Scientist: The target is a hemerythrin-like domain-containing protein from Pseudomonadota.

Target sequence: MSTIVDFLGADHRACDDLFASAEAAAAQKNWDSARTLFTRFHEAMEHHLTMEEEVLFPAFEKRPGMAAGPTQVMRSEHVQMRGLMDDMANAVAASNRDGYLGLSETLNMLMQQHNLKEENMLYPMSDQVLNSERDGLIRTMEGMAR

Starting nanobody, numbered sequentially along its chain: QLQLVESGGGLVQPGGSLRLSCEASGFISGRYFTGWYRQAPGKQRELVAFILDSGTTHYADSVKGRFTISRDNAKNTVYLQMNSLRPEDTAIYYCAKFVYYYAGGILSSDLYWGKGTPVTVSS

Structure prediction before any mutation:
């Protein structure tokens, strides 16, 4: 069975690929493609955050000593990321290239730092702390509707 | 800016012991966790042990019973006591601190890494 690092880290890579594709389309003013690709990115990212917020974070937070831990910060960063994605949705709908690319630069910085903290700290901690539950948690997240 | 300096690595025979230190320079007024990680050549970095602000500790299964993480807050130092060392413990050992705080009413965090201290377990 996969680890939490492997499973959610791979999902980070999938979201990164969609993000880059949407950015390239917007930069070239290919607006039908940009809207389609951004929508796929936005849905993939929302699904990713939801897997964490509904499955991983609650399981981690229930363990002794973990309730006031790193997941509070990750949840706060999720709020910031959602705000940026909402603004990007408006920019791509308006065919606003400079607005979209500025927001894209900001989200990329936040997203990559957020992902590094998860991949280097939270996910490895989760794999160790939740070792006995790990396979069940991954199966639950795999089964969530997109 | 917080800086972390690891020390205490070296060459040791199987069955031997080493004590690693992670000294933090700079004052931290927020809450933080400290972890020890290791990276063997050609492998991904792995979490070995961590200690929470509360004092709660956790260990990877591969080191449980052999390694002990502890801290001395007066010295801003976290230790990793490594006993019964095995060749598979050979790696560069890194300490990391996850620091979180409020900035402008928003909960924020930073992850700081040391430069690493090499440990070789070999006859």
């Amino acid at each position: 069975m996969s680890t939490i690092v492997d499973f959610l880290g791979a999902d980070h890579r999938a979201c990164d690929d969609l993000f880059a594709s949407a950015e390239a389309a917007a930069a070239q003013k290919n607006w039908d493609s940009a809207r389609t690709l951004f929508t796929r990115f936005h849905e993939a990212m929302e699904h990713h955050l939801t897997m964490e917020e509904e499955v991983l974070f609650p399981a981690f937070e229930k363990r002794p000593g973990m309730a006031a831990g790193p997941t509070q910060v990750m949840r706060s960063e999720h709020v910031q990321m959602r705000g940026l994605m909402d603004d990007m949705a408006n920019a791509v709908a308006a065919s606003n290239r400079d607005g979209y690319l500025g927001l894209s630069e900001t989200l990329n910085m936040l997203m990559q730092q957020h992902n590094l903290k998860e991949e280097n700290m939270l996910y490895p901690m989760s794999d160790q702390v939740l070792n006995s539950e790990r396979d069940g948690l991954i199966r639950t997240m795999e089964g969530m509707a997109r | 800016q917080l800086q972390l300096v690891e020390s205490g690595g070296g060459l040791v025979q199987p069955g031997g012991s080493l004590r690693l230190s992670c000294e933090a320079s700079g004052f931290i007024s927020g809450r933080y966790f400290t972890g020890w990680y290791r990276q063997a050549p050609g492998k991904q970095r792995e979490l070995v042990a961590f200690i929470l602000d509360s004092g709660t500790t956790h260990y990877a299964d591969s080191v449980k019973g052999r390694f002990t993480i502890s801290r001395d807050n007066a010295k801003n130092t976290v230790y990793l006591q490594m006993n019964s060392l095995r060749p598979e413990d050979t790696a560069i050992y890194y300490c990391a601190k996850f620091v979180y705080y409020y900035a402008g009413g928003i909960l924020s965090s930073d992850l700081y890494w040391g430069k690493g201290t090499p440990v070789t377990v070999s006859s």

All structures and outcomes here come from computation rather than measurement.

What happens with F50→S in the nanobody's CDR2?

Colleague: The modelled interface deteriorates. Phenylalanine rests against the target's M66, M125 and V129, whereas serine only grazes M125. A small polar side chain probably leaves this hydrophobic patch poorly covered.

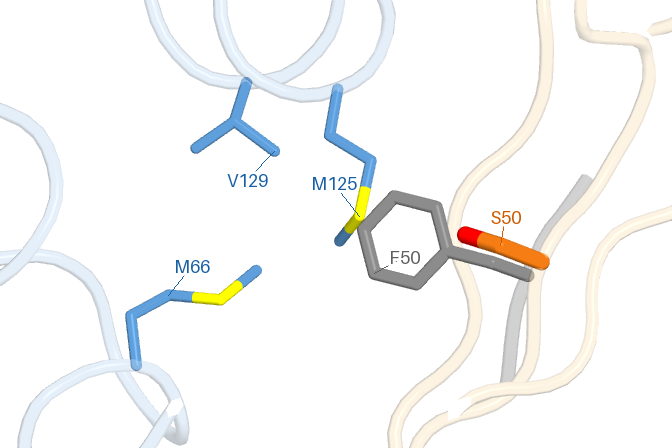
F50→S, with the old side chain gray, the new one orange, and target residues M66, M125 and V129 blue. The close-ups each come from a single predicted structure, whose polar contacts are dashed; some don't hold up in repeat predictions, and the text doesn't count them.

Scientist: What about I106→Y/L111→Y in CDR3?

Colleague: It deteriorates sharply. Y106 leans on target Q80, which isoleucine hardly reaches. Y111 keeps leucine's contact with target K117, adds L116 and hydrogen-bonds to N120. These gains don't explain the decline, and neither edit can be blamed alone.

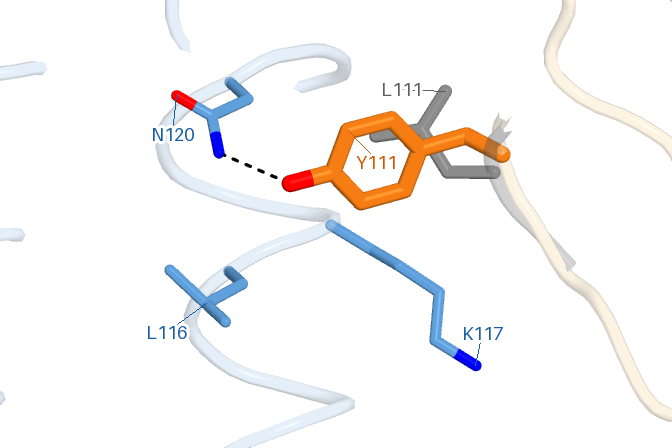
L111→Y beside target L116, K117 and N120.

Scientist: And F50→L?

Colleague: The modelled interface deteriorates greatly. Leucine retains target M125 but loses M66 and V129. Despite new packing elsewhere, framework hydrogen bonds to target N120 and Q128 disappear too. Both replacements suggest that this patch suits a broad aromatic ring, and that hydrophobicity alone is insufficient.

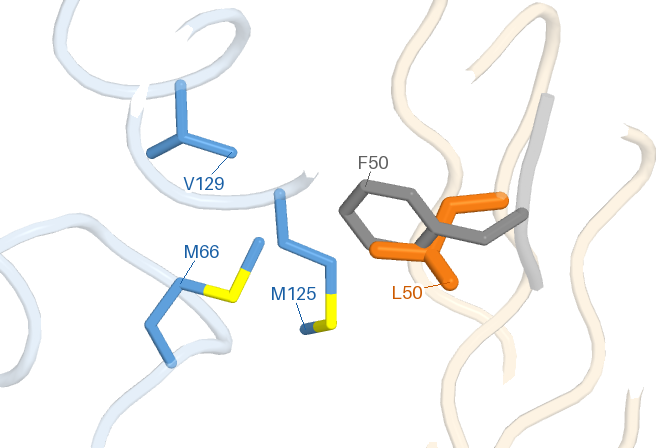
F50→L with target M66, M125 and V129.

Scientist: How does L52→K/H58→Y in CDR2 fare?

Colleague: This mutant deteriorates in the model. K52 trades leucine's packing against target M66 for a hydrogen bond to the G65 backbone. Y58 keeps histidine's contact with target V129 and adds M66, while binder L47 loses its backbone bond to target Q128. The edits' effects can't be separated.

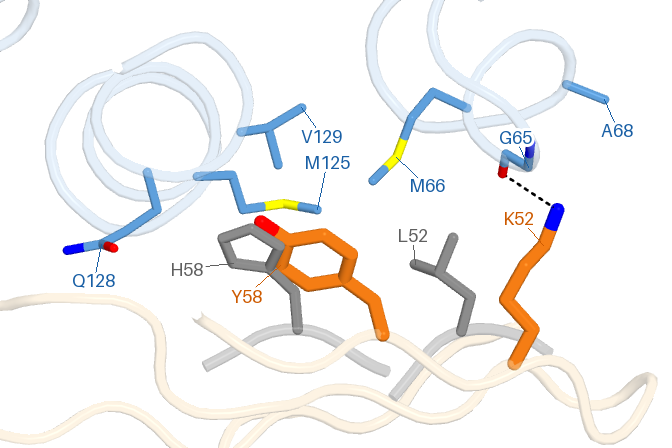
L52→K/H58→Y near target G65, M66, Q128 and V129.

Scientist: What does S109→Y do in CDR3?

Colleague: It brings a large deterioration. Serine touches target V73 and hydrogen-bonds to E77 and K117, with a backbone bond to K117 as well. Tyrosine lies against target V73 and M121 but makes none of those bonds, and binder L111 loses target K117.

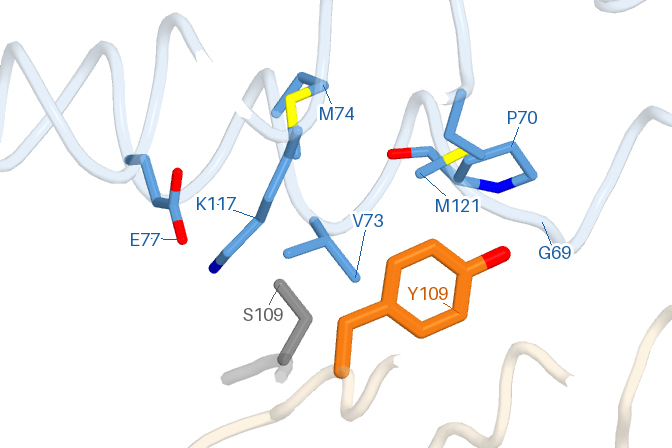
S109→Y among target V73, E77, K117 and M121.

Scientist: And S109→W?

Colleague: The modelled interface deteriorates, though less severely. Tryptophan contacts target V73, K117 and M121, again without serine's hydrogen bonds. Other contacts shift both ways, but extra nonpolar surface seems a poor substitute for bonding to the charged pair.

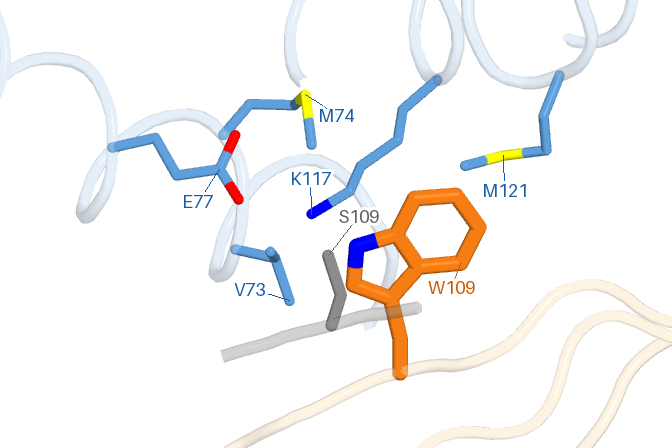
S109→W with target V73, E77, K117 and M121.

Scientist: How about S109→Q?

Colleague: Here too the prediction deteriorates. Glutamine is polar, yet it only rests against target V73 and K117. Serine's short reach probably places its hydroxyl where longer side chains cannot bond. The start remains the best design so far.

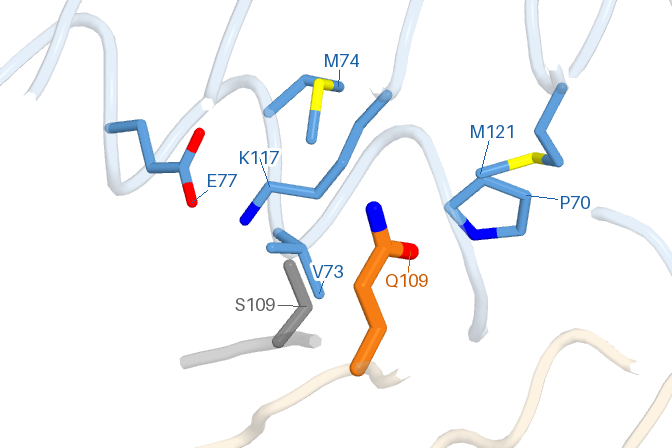
S109→Q near target V73, E77 and K117.

Scientist: What follows from H58→N in CDR2?

Colleague: The modelled interface improves, making this the best design so far. Histidine lies against target V129, while asparagine touches Q128 and hydrogen-bonds to it. A backbone bond to that glutamine also passes from binder L47 to A60. Amides both donate and accept hydrogen bonds, which may explain the fit.

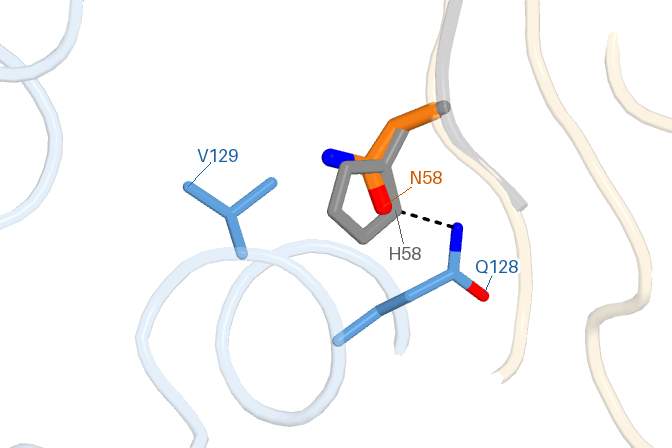
H58→N beside target Q128 and V129.

Scientist: Carrying N58 forward, what about F33→I/Y100→I, in CDR1 and CDR3?

Colleague: The pair improves the modelled interface, and both edits stay. Position 33 keeps target P70 and exchanges G69 for M125. Position 100 gives up its bond to the target's A68 backbone, keeps V73 and adds G69 and P70. Binder R31 now bonds to that backbone instead. Compact branched side chains may fit this surface better than rings, though neither edit earns separate credit.

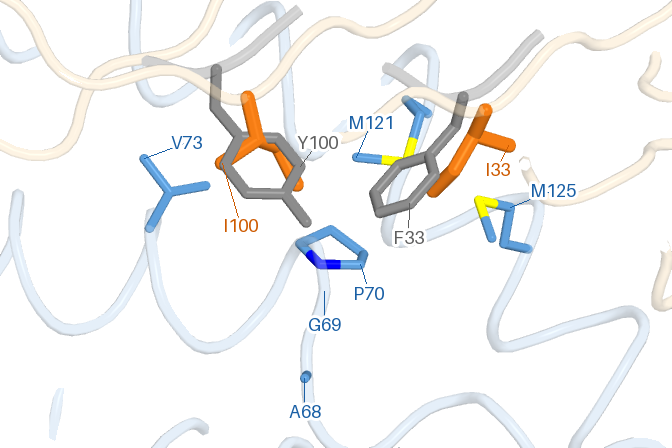
F33→I/Y100→I with target A68, G69, P70, V73 and M125.

Scientist: On that design, what does F98→L in CDR3 do?

Colleague: The prediction improves, so this mutant becomes the best design so far. Leucine holds on to target K117 and M121 while giving up P70 and V73. Meanwhile, binder I33 gains target G69 and M121, and framework R45 hydrogen-bonds to target N120. The smaller side chain may let its neighbours settle closer.

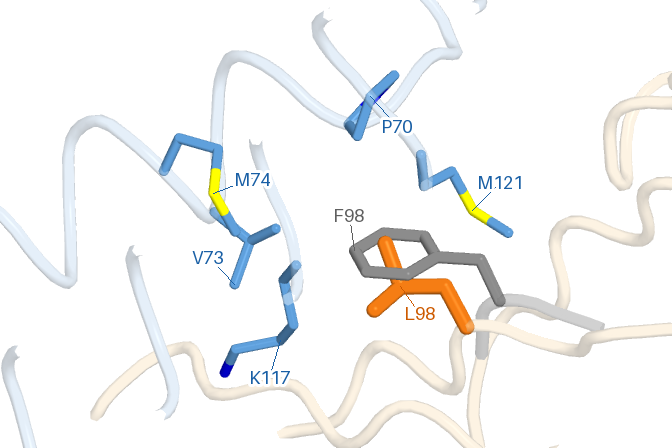
F98→L among target P70, V73, K117 and M121.

Scientist: And L52→I in CDR2?

Colleague: The modelled interface is essentially unchanged, so L52 stays. Isoleucine preserves contact with target M66 and A68 but not G69, and binder D61 loses a hydrogen bond to target N131. Either isomer seems to cover this spot adequately.

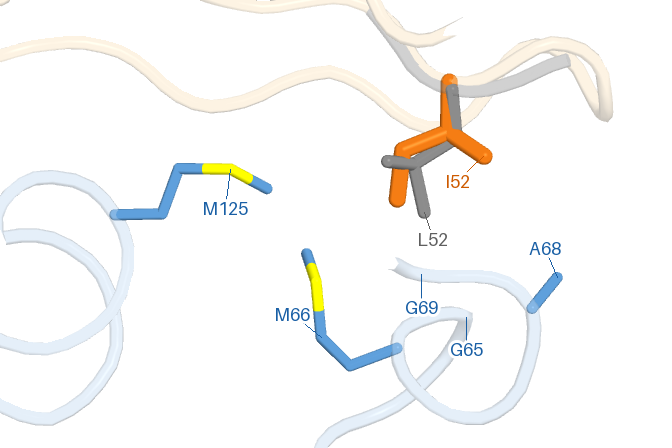
L52→I beside target M66, A68 and G69.

Scientist: What about N58→H/S109→K, spanning CDR2 and CDR3?

Colleague: The modelled interface deteriorates badly, and the nanobody docks differently. The old hydrogen bonds from these positions to target Q128, E77 and K117 are gone. H58 now meets target S33, T36 and L37, while K109 touches target A20 and forms a salt bridge with E23. These contacts belong to another site, so they say little about fit at the original one.

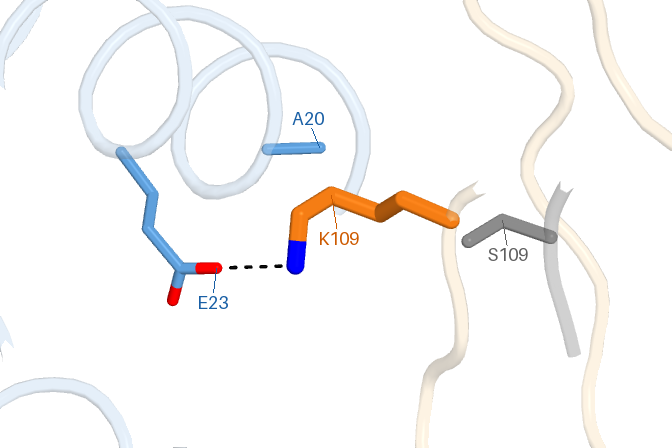
S109→K near target A20 and E23, with the old binder laid onto the new pose.

Scientist: How does I33→V in CDR1 compare?

Colleague: The prediction holds about level, and I33 is kept. Valine still reaches target M121 and M125 but drops G69 and P70, and binder L52 loses target M66. The methionine contacts may be what matters most at position 33.

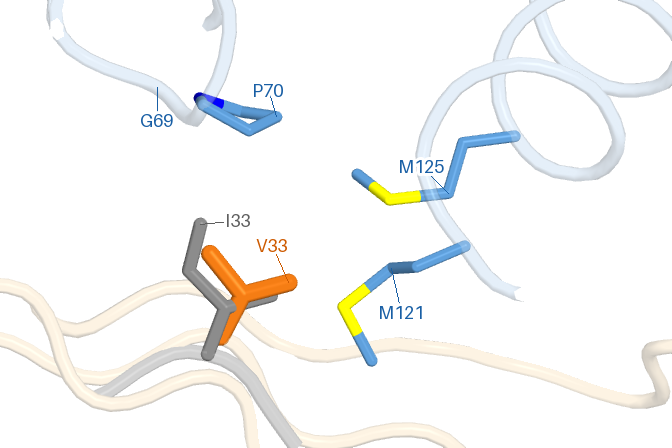
I33→V with target G69, P70, M121 and M125.

Scientist: And S109→R/L111→F in CDR3?

Colleague: The deterioration is large. The model finds no reliable placement for this mutant, so its contacts can't be described. Losing serine's bonds to target E77 and K117 would fit the other replacements there, but changing the leucine that covers target K117 and M121 could also contribute.

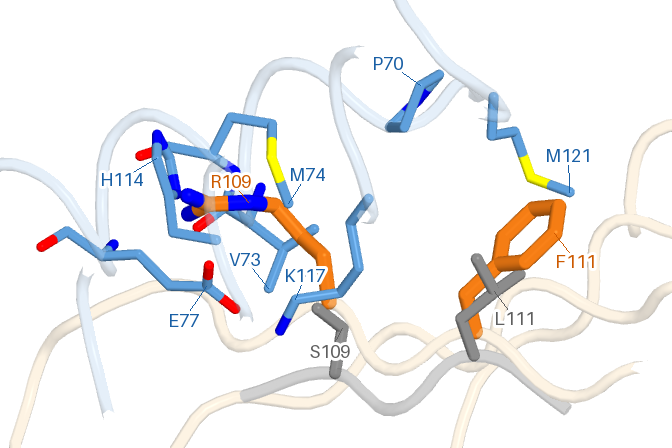
S109→R/L111→F laid onto the earlier design's pose, near target E77, K117 and M121.

Scientist: What does T56→S in CDR2 change?

Colleague: Very little in the modelled interface, so T56 remains. Both side chains sit against target G65, suggesting that threonine's extra methyl group is dispensable.

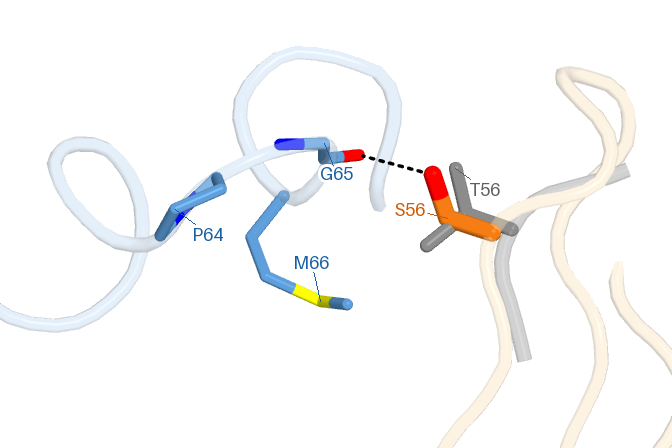
T56→S beside target P64, G65 and M66.

Scientist: And L107→T in CDR3?

Colleague: The modelled interface comes out about the same, and L107 stays. Threonine keeps target V73 but loses leucine's contact with Q72 and the backbone bond to S76. Those interactions apparently contribute little.

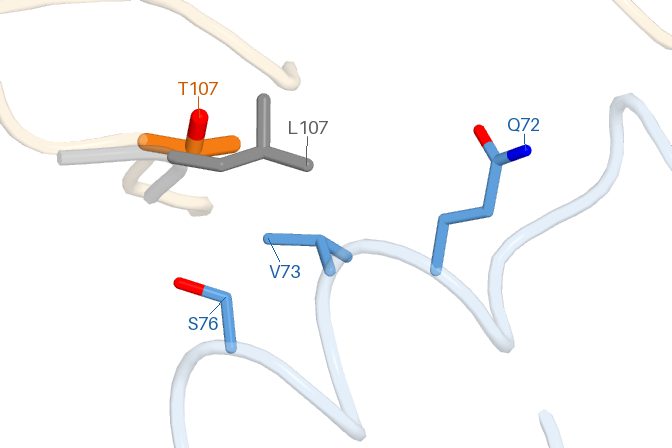
L107→T with target Q72, V73 and S76.

Scientist: Which design is best overall?

Colleague: The one carrying F33→I/H58→N/F98→L/Y100→I. Its interface is confidently predicted and greatly improved over the start.

Final sequence: QLQLVESGGGLVQPGGSLRLSCEASGFISGRYITGWYRQAPGKQRELVAFILDSGTTNYADSVKGRFTISRDNAKNTVYLQMNSLRPEDTAIYYCAKLVIYYAGGILSSDLYWGKGTPVTVSS

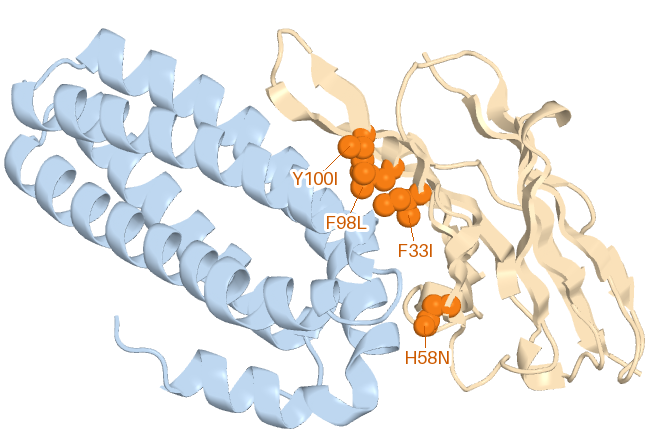
The final complex, with the target pale blue, the binder pale orange, and side chains differing from the start as orange spheres.

Scientist: So what does this target want from a binder?

Colleague: The predictions favor well-fitted hydrophobic packing alongside short polar side chains. Keep the binder's aromatic F50 over target M66, M125 and V129. Use aliphatic residues at binder positions 33, 98 and 100 to cover target P70, V73, M121 and M125, remembering that I33 and I100 arrive together. For hydrogen bonds, the models favor binder S109 facing target E77 and K117, and binder N58 facing target Q128. The binder tolerates V33, I52, S56 or T107 individually.

Avoid shrinking binder F50 or enlarging S109. Be cautious with aromatics at 111 or lysine at 52, although that evidence comes only from paired edits. Added contacts alone do not ensure a better predicted interface.